Scientist: The target is a DNA-binding protein, with this sequence: MEIPEFSEIKQELSELKTMIAADKSSKDFDDLFPSLWYNDEECWKKKGGMAFSTYRSNRYYQCKGGIPDAKVGGRKVWSRDSVMEWVKLSDSELPEYHKKYKTGAKQR

The starting binder is a nanobody: QVQLQESGGGLVQAGGSLRLSCAVSGITVSTNNMYWYRQAPGKQRELVAIIYDSGGIAYADSAKGRFTISRDNTKNTVYLQMDNLKPEDTAVYYCNAIYDDDAYWGQGTQVTVSS

Here is the predicted structure of the unmutated complex.
């Protein structure tokens, strides 16, 4: 039979282990995105799931609906934060994503 | 020619585990990004997990903490270990690769989780 004080300590330890694992997992994911800026091909490779020609012709599946965060040398680029958010999205999350950023992209 | 073939699907009770395999030929799993997608009936295909050529791993939120992607470079095979399965995990699971600007898919393997 566990005494109440021991049970509370075990629960606090379990919660701390969860917090540590979550923090480490977040840092490991960030390490997958070493660049500050990503072009369209780099974004596509981060997520896969279709041919590059399909990606380029389908704003709905593109990072931020194809709206760049900036242009560098005339080329569209997306920030690391934009790409990191977008890569993890399931297709079922895309409608709300496009509403959030007002991209106007629609599934065809 | 690039070919992907999934196996390891089946019927399992909620809370159970399955390990999916994707046998790969025509490209090398250690030098190409490899992806797991799934598609439930009447729903769109969705990303589950990624293993990058660097060995770095990403998961969709629905998979994080329950699924583990890995690879065996000597067998040129990618795995998806699925633990604590739920009825909402019921879907056809697809292995995917991109190579030379094209996408390649396996035939899919059915995973059915009963409540």
């Amino acid at each position: 039979m566990e005494i109440p004080e021991f049970s509370e300590i075990k629960q606090e330890l379990s919660e701390l282990k969860t917090m540590i694992a979550a923090d480490k997992s977040s840092k490991d994911f960030d390490d997958l995105f070493p660049s500050l800026w990503y072009n369209d091909e780099e974004c596509w490779k981060k997520k896969g799931g279709m041919a590059f020609s399909t990606y380029r012709s389908n704003r709905y599946y593109q990072c931020k609906g194809g709206i760049p965060d900036a242009k560098v040398g005339g080329r569209k680029v997306w920030s690391r934060d934009s790409v990191m958010e977008w890569v993890k999205l399931s297709d079922s999350e895309l409608p709300e994503y496009h509403k959030k950023y007002k991209t106007g992209a629609k599934q065809r | 020619q690039v070919q992907l073939q999934e196996s390891g699907g089946g019927l399992v009770q909620a809370g159970g585990s399955l390990r999916l395999s994707c046998a790969v030929s025509g490209i090398t799993v250690s030098t190409n990004n490899m992806y797991w997608y799934r598609q439930a009936p009447g729903k769109q295909r969705e990303l589950v997990a990624i293993i990058y050529d660097s060995g770095g791993i990403a998961y969709a939120d629905s998979a994080k903490g329950r699924f583990t992607i890995s690879r065996d470079n000597t067998k040129n095979t990618v795995y998806l270990q699925m633990d604590n399965l739920k009825p909402e995990d019921t879907a056809v699971y697809y292995c995917n690769a991109i190579y030379d600007d094209d996408a390649y898919w396996g035939q899919g393997t059915q995973v059915t989780v009963s409540s």

How does it sit?

Colleague: Every structure and outcome here is predicted rather than measured. Numbering runs sequentially along each chain, without an antibody scheme. The binder gathers around the target stretch from Trp44 to Phe52. Binder Asn33, Tyr35, Tyr37, Tyr52 and Asn96 hydrogen-bond to its backbone, while Ile98 in CDR3 rests against it.

Scientist: Binder Gly56 in CDR2 grazes target Leu32. Would G56S strengthen the predicted grip?

Colleague: No, it weakens it greatly. Serine leans on Leu32, and binder Arg45 gains a salt bridge to target Asp91. Those contacts don't explain the loss; perhaps the loop needs glycine's flexibility.

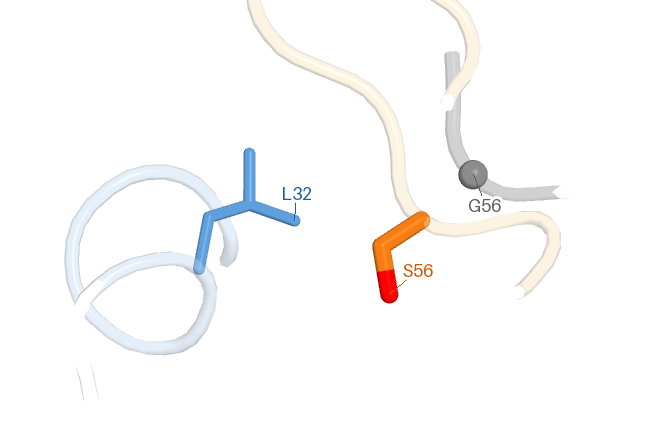
G56S beside target Leu32, with the old side chain gray, the new one orange and the target blue. Only one of the repeated predictions is pictured each time, with dashes for its possible hydrogen bonds; some don't hold up in repeat predictions, and the text doesn't count them.

Scientist: Binder Ile98 lies against target Trp44, Lys45 and Gly48. Tighter or looser binding after I98W?

Colleague: Much looser, in the prediction. Tryptophan cannot be placed reliably, so it is only a guess that the ring is too large.

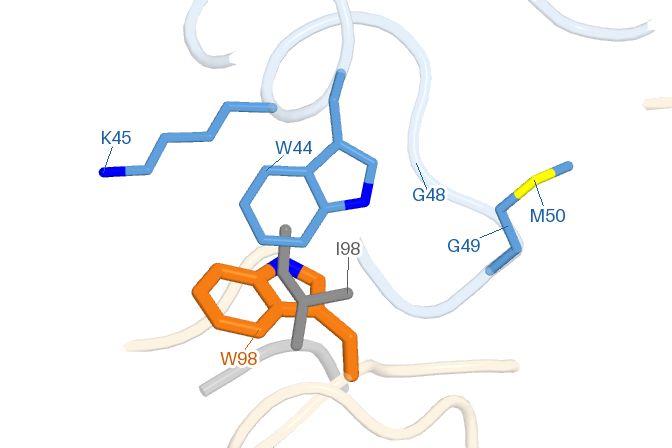
I98W with target Trp44, Lys45 and Gly48 to Met50.

Scientist: G56V replaces the glycine near target Leu32, and D102N an aspartate brushing target Ala51. Does this variant bind more tightly than the current lead, still the starting design?

Colleague: No, it is predicted to bind far less tightly. Valine reaches target Asp28, Phe29 and Leu32, and asparagine still brushes Ala51, but binder Asp101 stops packing against target Phe52. Losing glycine may again matter, though the swaps aren't separated.

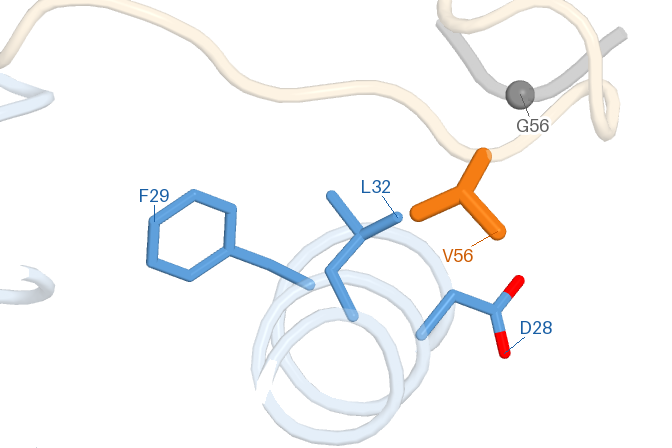
G56V with target Asp28, Phe29 and Leu32.

Scientist: Binder Tyr52 in CDR2 contacts target Leu32 and Lys46, hydrogen-bonding to the lysine's backbone. Is Y52N harmful or helpful?

Colleague: Very harmful, the prediction suggests. Asparagine keeps only Leu32, and is probably too short to span both residues.

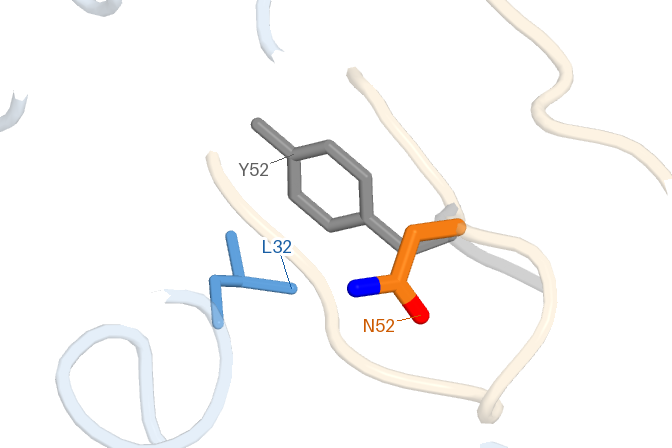
Y52N with target Leu32, the old binder laid onto the new pose.

Scientist: Back to the isoleucine against target Trp44, Lys45 and Gly48. Would I98E strengthen the grip?

Colleague: No, the modelled grip weakens sharply. Glutamate's placement is uncertain, but a charge may suit this spot less well than a hydrocarbon does.

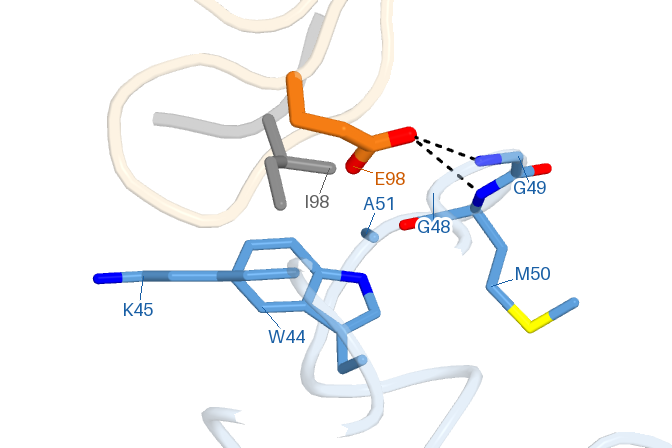
I98E with target Trp44, Lys45 and Gly48 to Ala51.

Scientist: Binder Tyr59 in CDR2 skims target Lys88, and binder Asn96 in CDR3 bonds to the backbone of target Gly49. Tighter or looser after Y59H with N96F?

Colleague: Looser, as computed. Histidine still skims Lys88. Phenylalanine covers target Gly48 to Met50 without the hydrogen bond. Its bulk may be unwelcome, but either swap could be responsible.

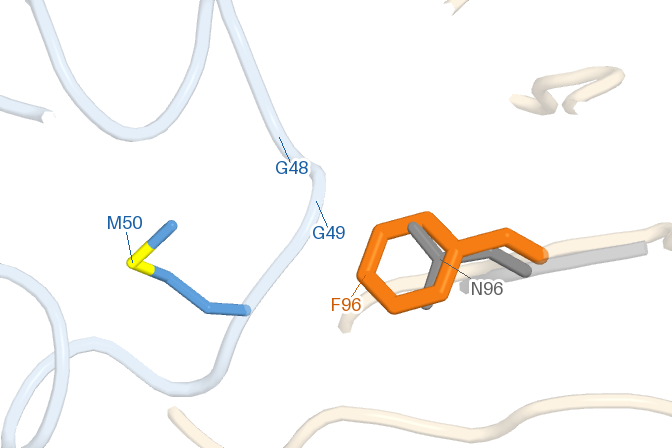
N96F with target Gly48, Gly49 and Met50.

Scientist: I98A trims the side chain that meets target Trp44, Lys45 and Gly48. Does it bind more tightly than the current lead?

Colleague: No, less tightly by prediction. Alanine retains only Trp44, suggesting that isoleucine fills useful space.

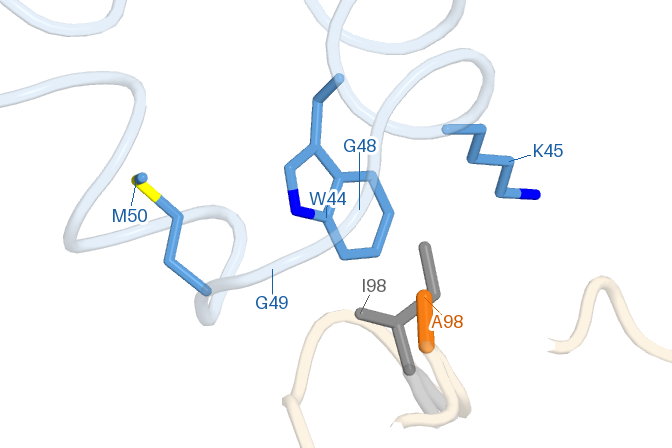
I98A with target Trp44, Lys45 and Gly48 to Met50.

Scientist: In CDR1, Asn33 and Tyr35 both bond to the backbone of target Lys45, and the tyrosine also rests on target Lys47 and Gly48. Is N33F with Y35F harmful or helpful?

Colleague: Severely harmful to predicted binding. The new rings touch those same residues, but both hydrogen bonds vanish. Nonpolar contact seems a poor substitute, as phenylalanine offers the backbone no polar partner.

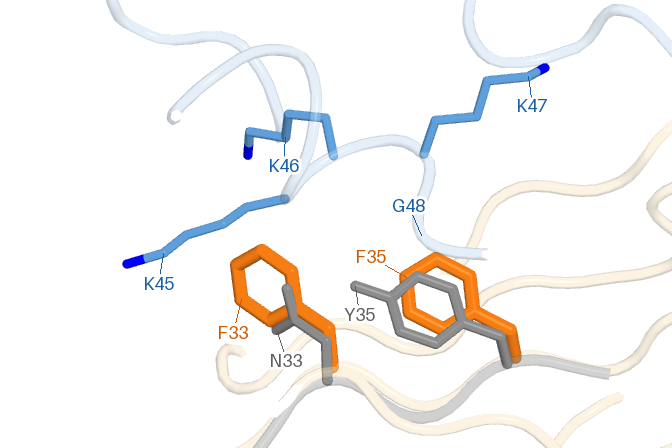
Y35F and N33F with target Lys45 to Gly48.

Scientist: Binder Tyr59 skims target Lys88. Asp101 in CDR3 touches target Phe52, shares a backbone hydrogen bond with it, and sits near the negative charge of target Glu41. Would Y59R with D101H strengthen the grip?

Colleague: Yes, predicted binding strengthens, and this variant becomes the current lead. Histidine keeps the Phe52 contacts, hydrogen-bonds to Glu41 and nestles against it and target Trp44. Arginine only grazes target Ser25 and Lys88. Trading repulsion for a hydrogen bond is a plausible reason, though neither swap is tested alone.

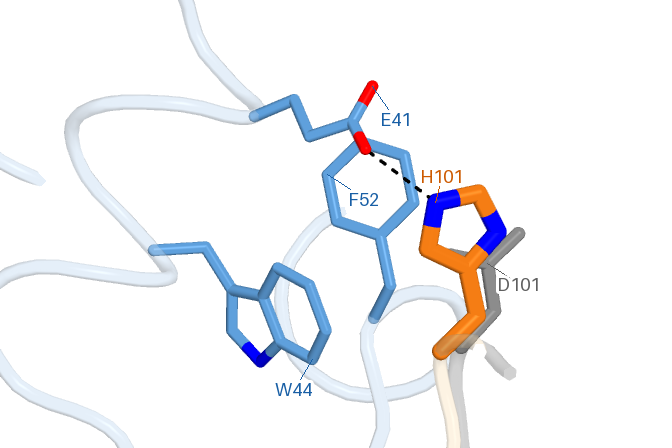
D101H with target Glu41, Trp44 and Phe52.

Scientist: Binder Tyr52 still spans target Leu32 and Lys46. Tighter or looser after Y52Q?

Colleague: Far looser, as modelled. Glutamine keeps Leu32 but loses Lys46, and binder Asn33 loses its bond to target Lys45. Like asparagine, it seems to lack tyrosine's reach and broad face.

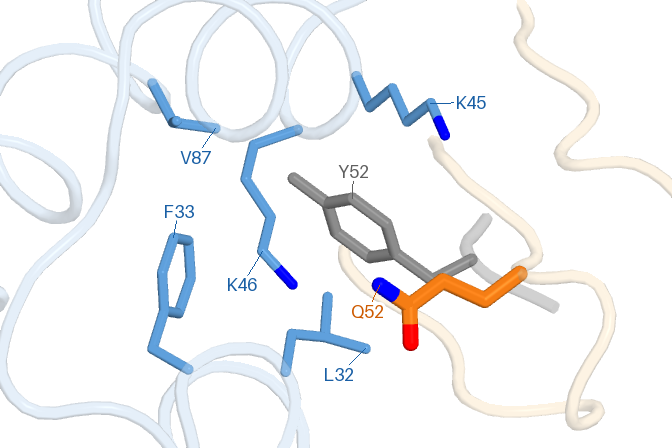
Y52Q with target Leu32, Phe33, Lys45, Lys46 and Val87.

Scientist: In this lead, binder Ile98 still meets target Trp44, Lys45 and Gly48. Does an I98E variant bind more tightly here?

Colleague: No, it is expected to bind much less tightly. Glutamate bonds to the backbone of target Gly49 and Met50 but gives up Lys45. The bonds probably don't repay the cost of taking a charge out of water.

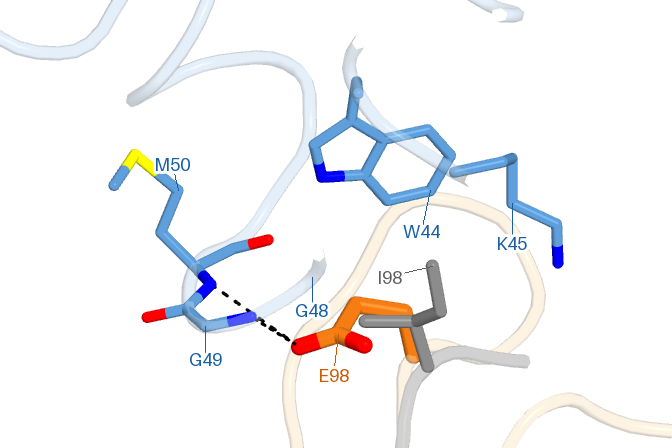
I98E with target Trp44, Lys45 and Gly48 to Met50.

Scientist: Binder Asn33 bonds to the backbone of target Lys45, while binder Arg59 grazes target Ser25 and Lys88. Is N33D with R59Q harmful or helpful?

Colleague: Harmful, going by the prediction. Aspartate loses the bond, and glutamine just brushes Lys88. Aspartate lacks asparagine's hydrogen-bond donor, which may explain it, although R59Q could contribute.

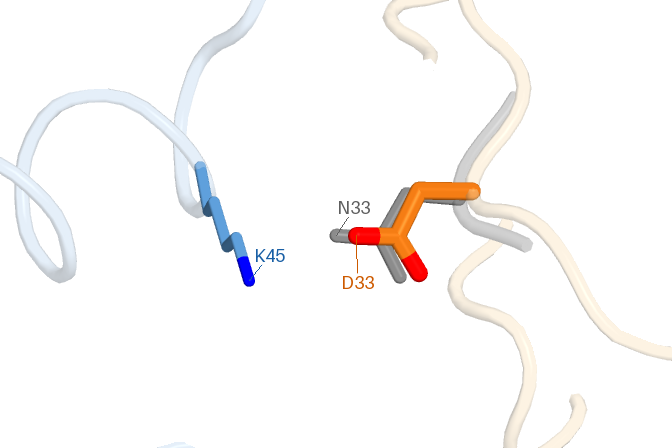
N33D with target Lys45.

Scientist: Would N33E alone, replacing that same partner of target Lys45, strengthen the grip?

Colleague: No, the computed grip weakens. Glutamate hardly meets Lys45. This position appears to need a donor for the lysine's backbone more than a charge opposite to its side chain.

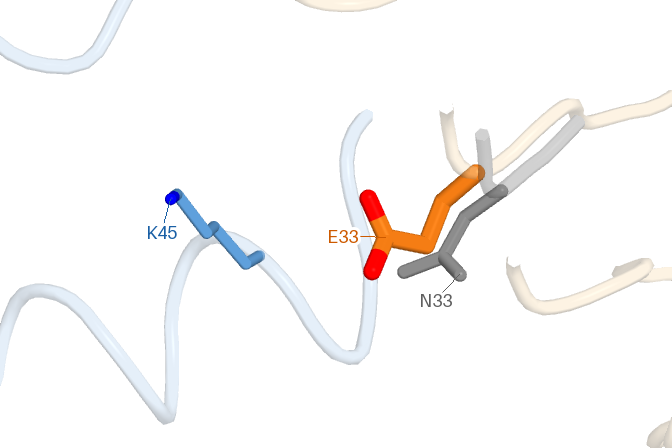
N33E with target Lys45.

Scientist: Binder Tyr35 bonds to target Lys45 and rests on Lys47 and Gly48. Ile57 in CDR2 lightly touches target Phe29 and Leu32. Tighter or looser after Y35W with I57Y?

Colleague: Tighter, by prediction, so both swaps join the current lead. Tryptophan keeps the packing and bonds to the backbone of Lys47 instead, while binder Tyr37 loses its bond there. The new tyrosine only skims Leu32. A broader ring that still donates a hydrogen bond may help, but the credit belongs to the pair.

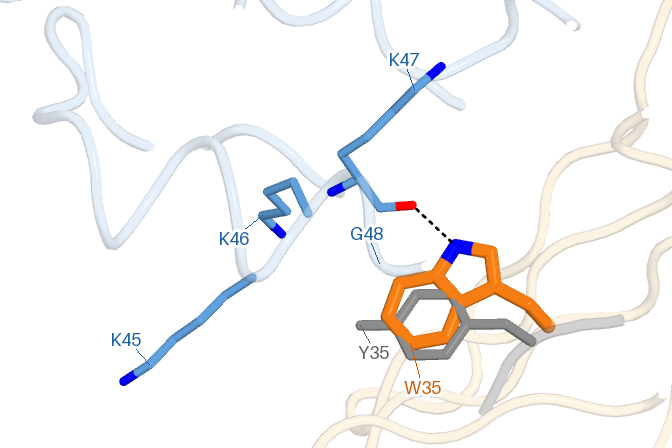
Y35W with target Lys45 to Gly48.

Scientist: Binder Asn96 bonds to the backbone of target Gly49. Does the N96Y variant bind more tightly than the current lead?

Colleague: No, far less tightly in the model. Tyrosine bonds to the backbone of target Gly49 and Met50, yet binder Ile98 loses target Gly48 and binder Trp105 loses Gly49. As with phenylalanine, a ring may be too bulky here.

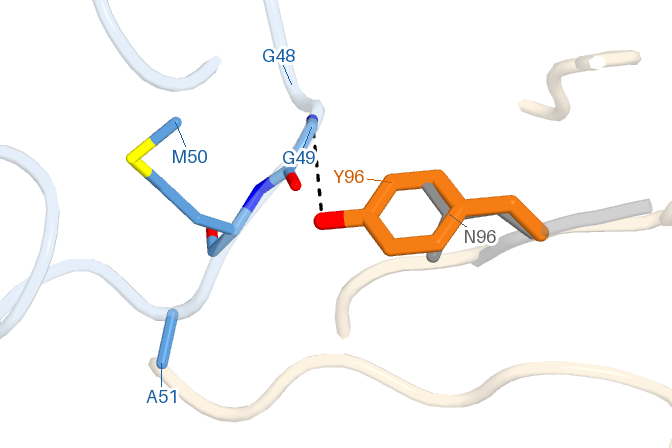
N96Y with target Gly48 to Ala51, the old binder laid onto the new pose.

Scientist: Ile50 in CDR2 scarcely reaches target Val87. Is I50F harmful or helpful?

Colleague: Helpful to predicted binding, and it joins the current lead. Phenylalanine settles against target Lys88, and binder Trp35 gains contact with target Lys45, though binder Glu46 leaves target Ser90. The ring probably fills a gap beside the hydrocarbon part of Lys88.

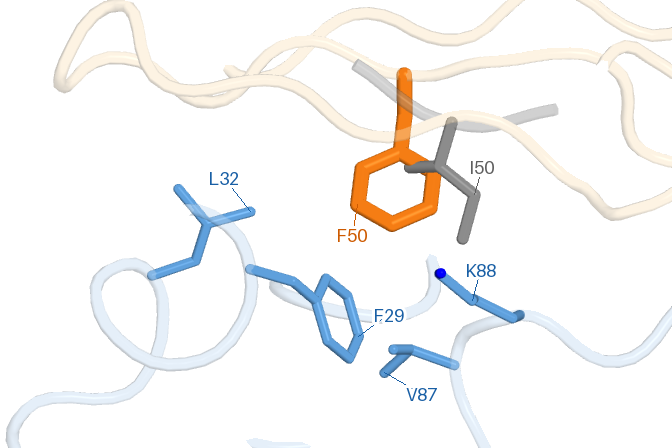
I50F with target Phe29, Leu32, Val87 and Lys88.

Scientist: Binder Phe50 now lies on target Lys88, and binder Asp102 brushes target Trp44 and Ala51. Would F50V with D102M strengthen the grip?

Colleague: No, the predicted grip is much weaker. Valine finds no lasting contact, and methionine only brushes Ala51. Losing the ring is the likely cost, though it isn't isolated.

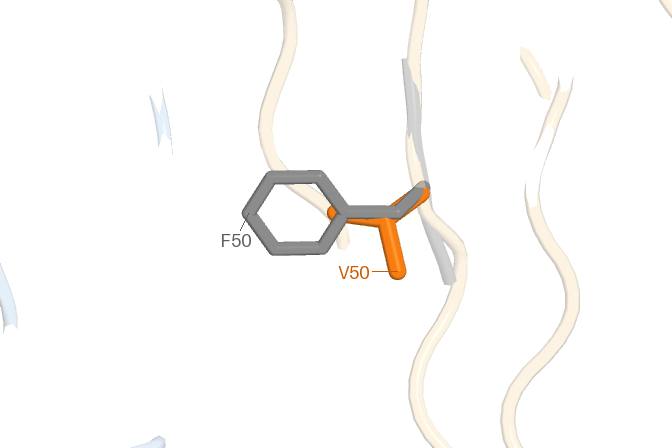
F50V, the old binder laid onto the new pose, with no target residue close enough to draw.

Scientist: F50D replaces that ring on target Lys88, and Y57L the tyrosine skimming target Leu32. Tighter or looser with both?

Colleague: Much looser, as computed. Aspartate makes no stable contact, and leucine still skims Leu32. Binder Trp35 loses target Lys45, and binder Leu47 loses target Lys88 and Ser90. Phe50 may support its neighbours, but Y57L could share the blame.

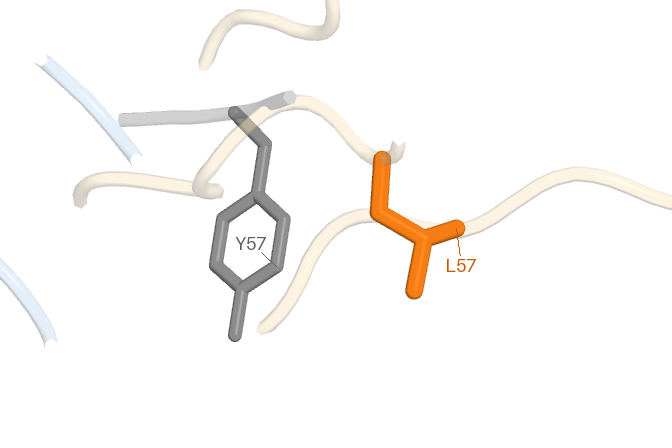
Y57L, the old binder laid onto the new pose, with no target residue close enough to draw.

Scientist: Ala103 in CDR3 sits against target Met50. Does the A103H variant bind more tightly than the current lead?

Colleague: No, it is predicted to bind far less tightly. Histidine keeps Met50 and adds target Ala51, and binder Phe50 gains target Phe29, so the contacts leave the drop unexplained.

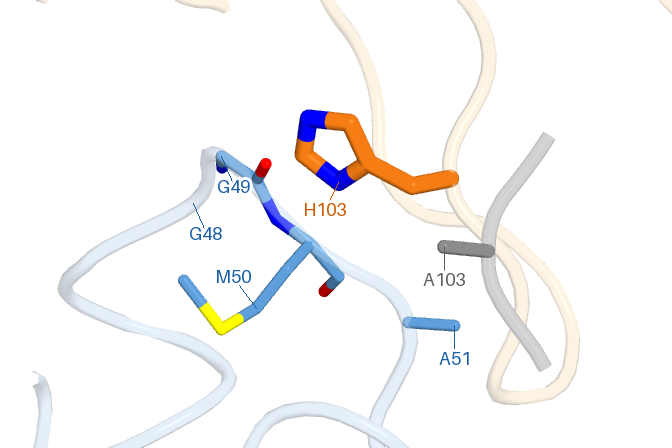
A103H with target Gly48 to Ala51.

Scientist: Which design comes out best overall?

Colleague: The one carrying Y35W, I50F, I57Y, Y59R and D101H. It is predicted to bind far better than the start, with a confidently modelled interface. Its sequence is: QVQLQESGGGLVQAGGSLRLSCAVSGITVSTNNMWWYRQAPGKQRELVAFIYDSGGYARADSAKGRFTISRDNTKNTVYLQMDNLKPEDTAVYYCNAIYDHDAYWGQGTQVTVSS

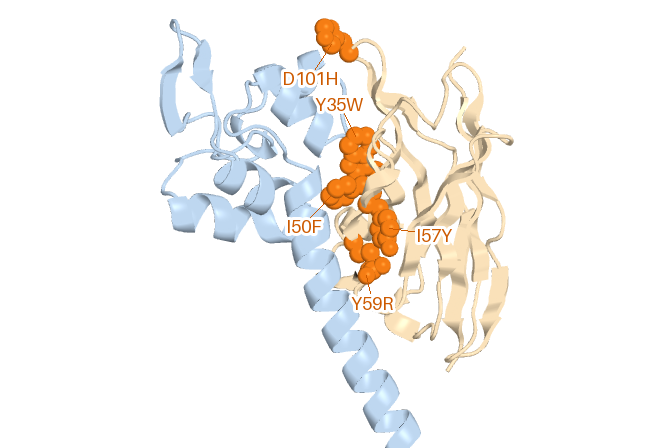
The final complex, with the target pale blue, the binder pale orange and side chains that differ from the start as orange spheres.

Scientist: So what does this target want from a binder?

Colleague: The predictions favor hydrogen bonds to the target backbone from Lys45 to Gly49, surrounded by close packing. On the binder, that means compact amides at Asn33 and Asn96, and rings that can donate a hydrogen bond at Trp35 and Tyr52. They favor a medium hydrophobic side chain at Ile98 and an aromatic one at Phe50, facing target Lys88. Binder His101 appears to suit target Glu41, although it, like Trp35, arrives with a second swap.

They also favor keeping binder Gly56 and Ala103 small, and avoiding acids at 33, 50 and 98, rings at 96 and 98, and shorter side chains at 52. Extra contacts alone are a poor guide, since several variants gain them while predicted binding falls.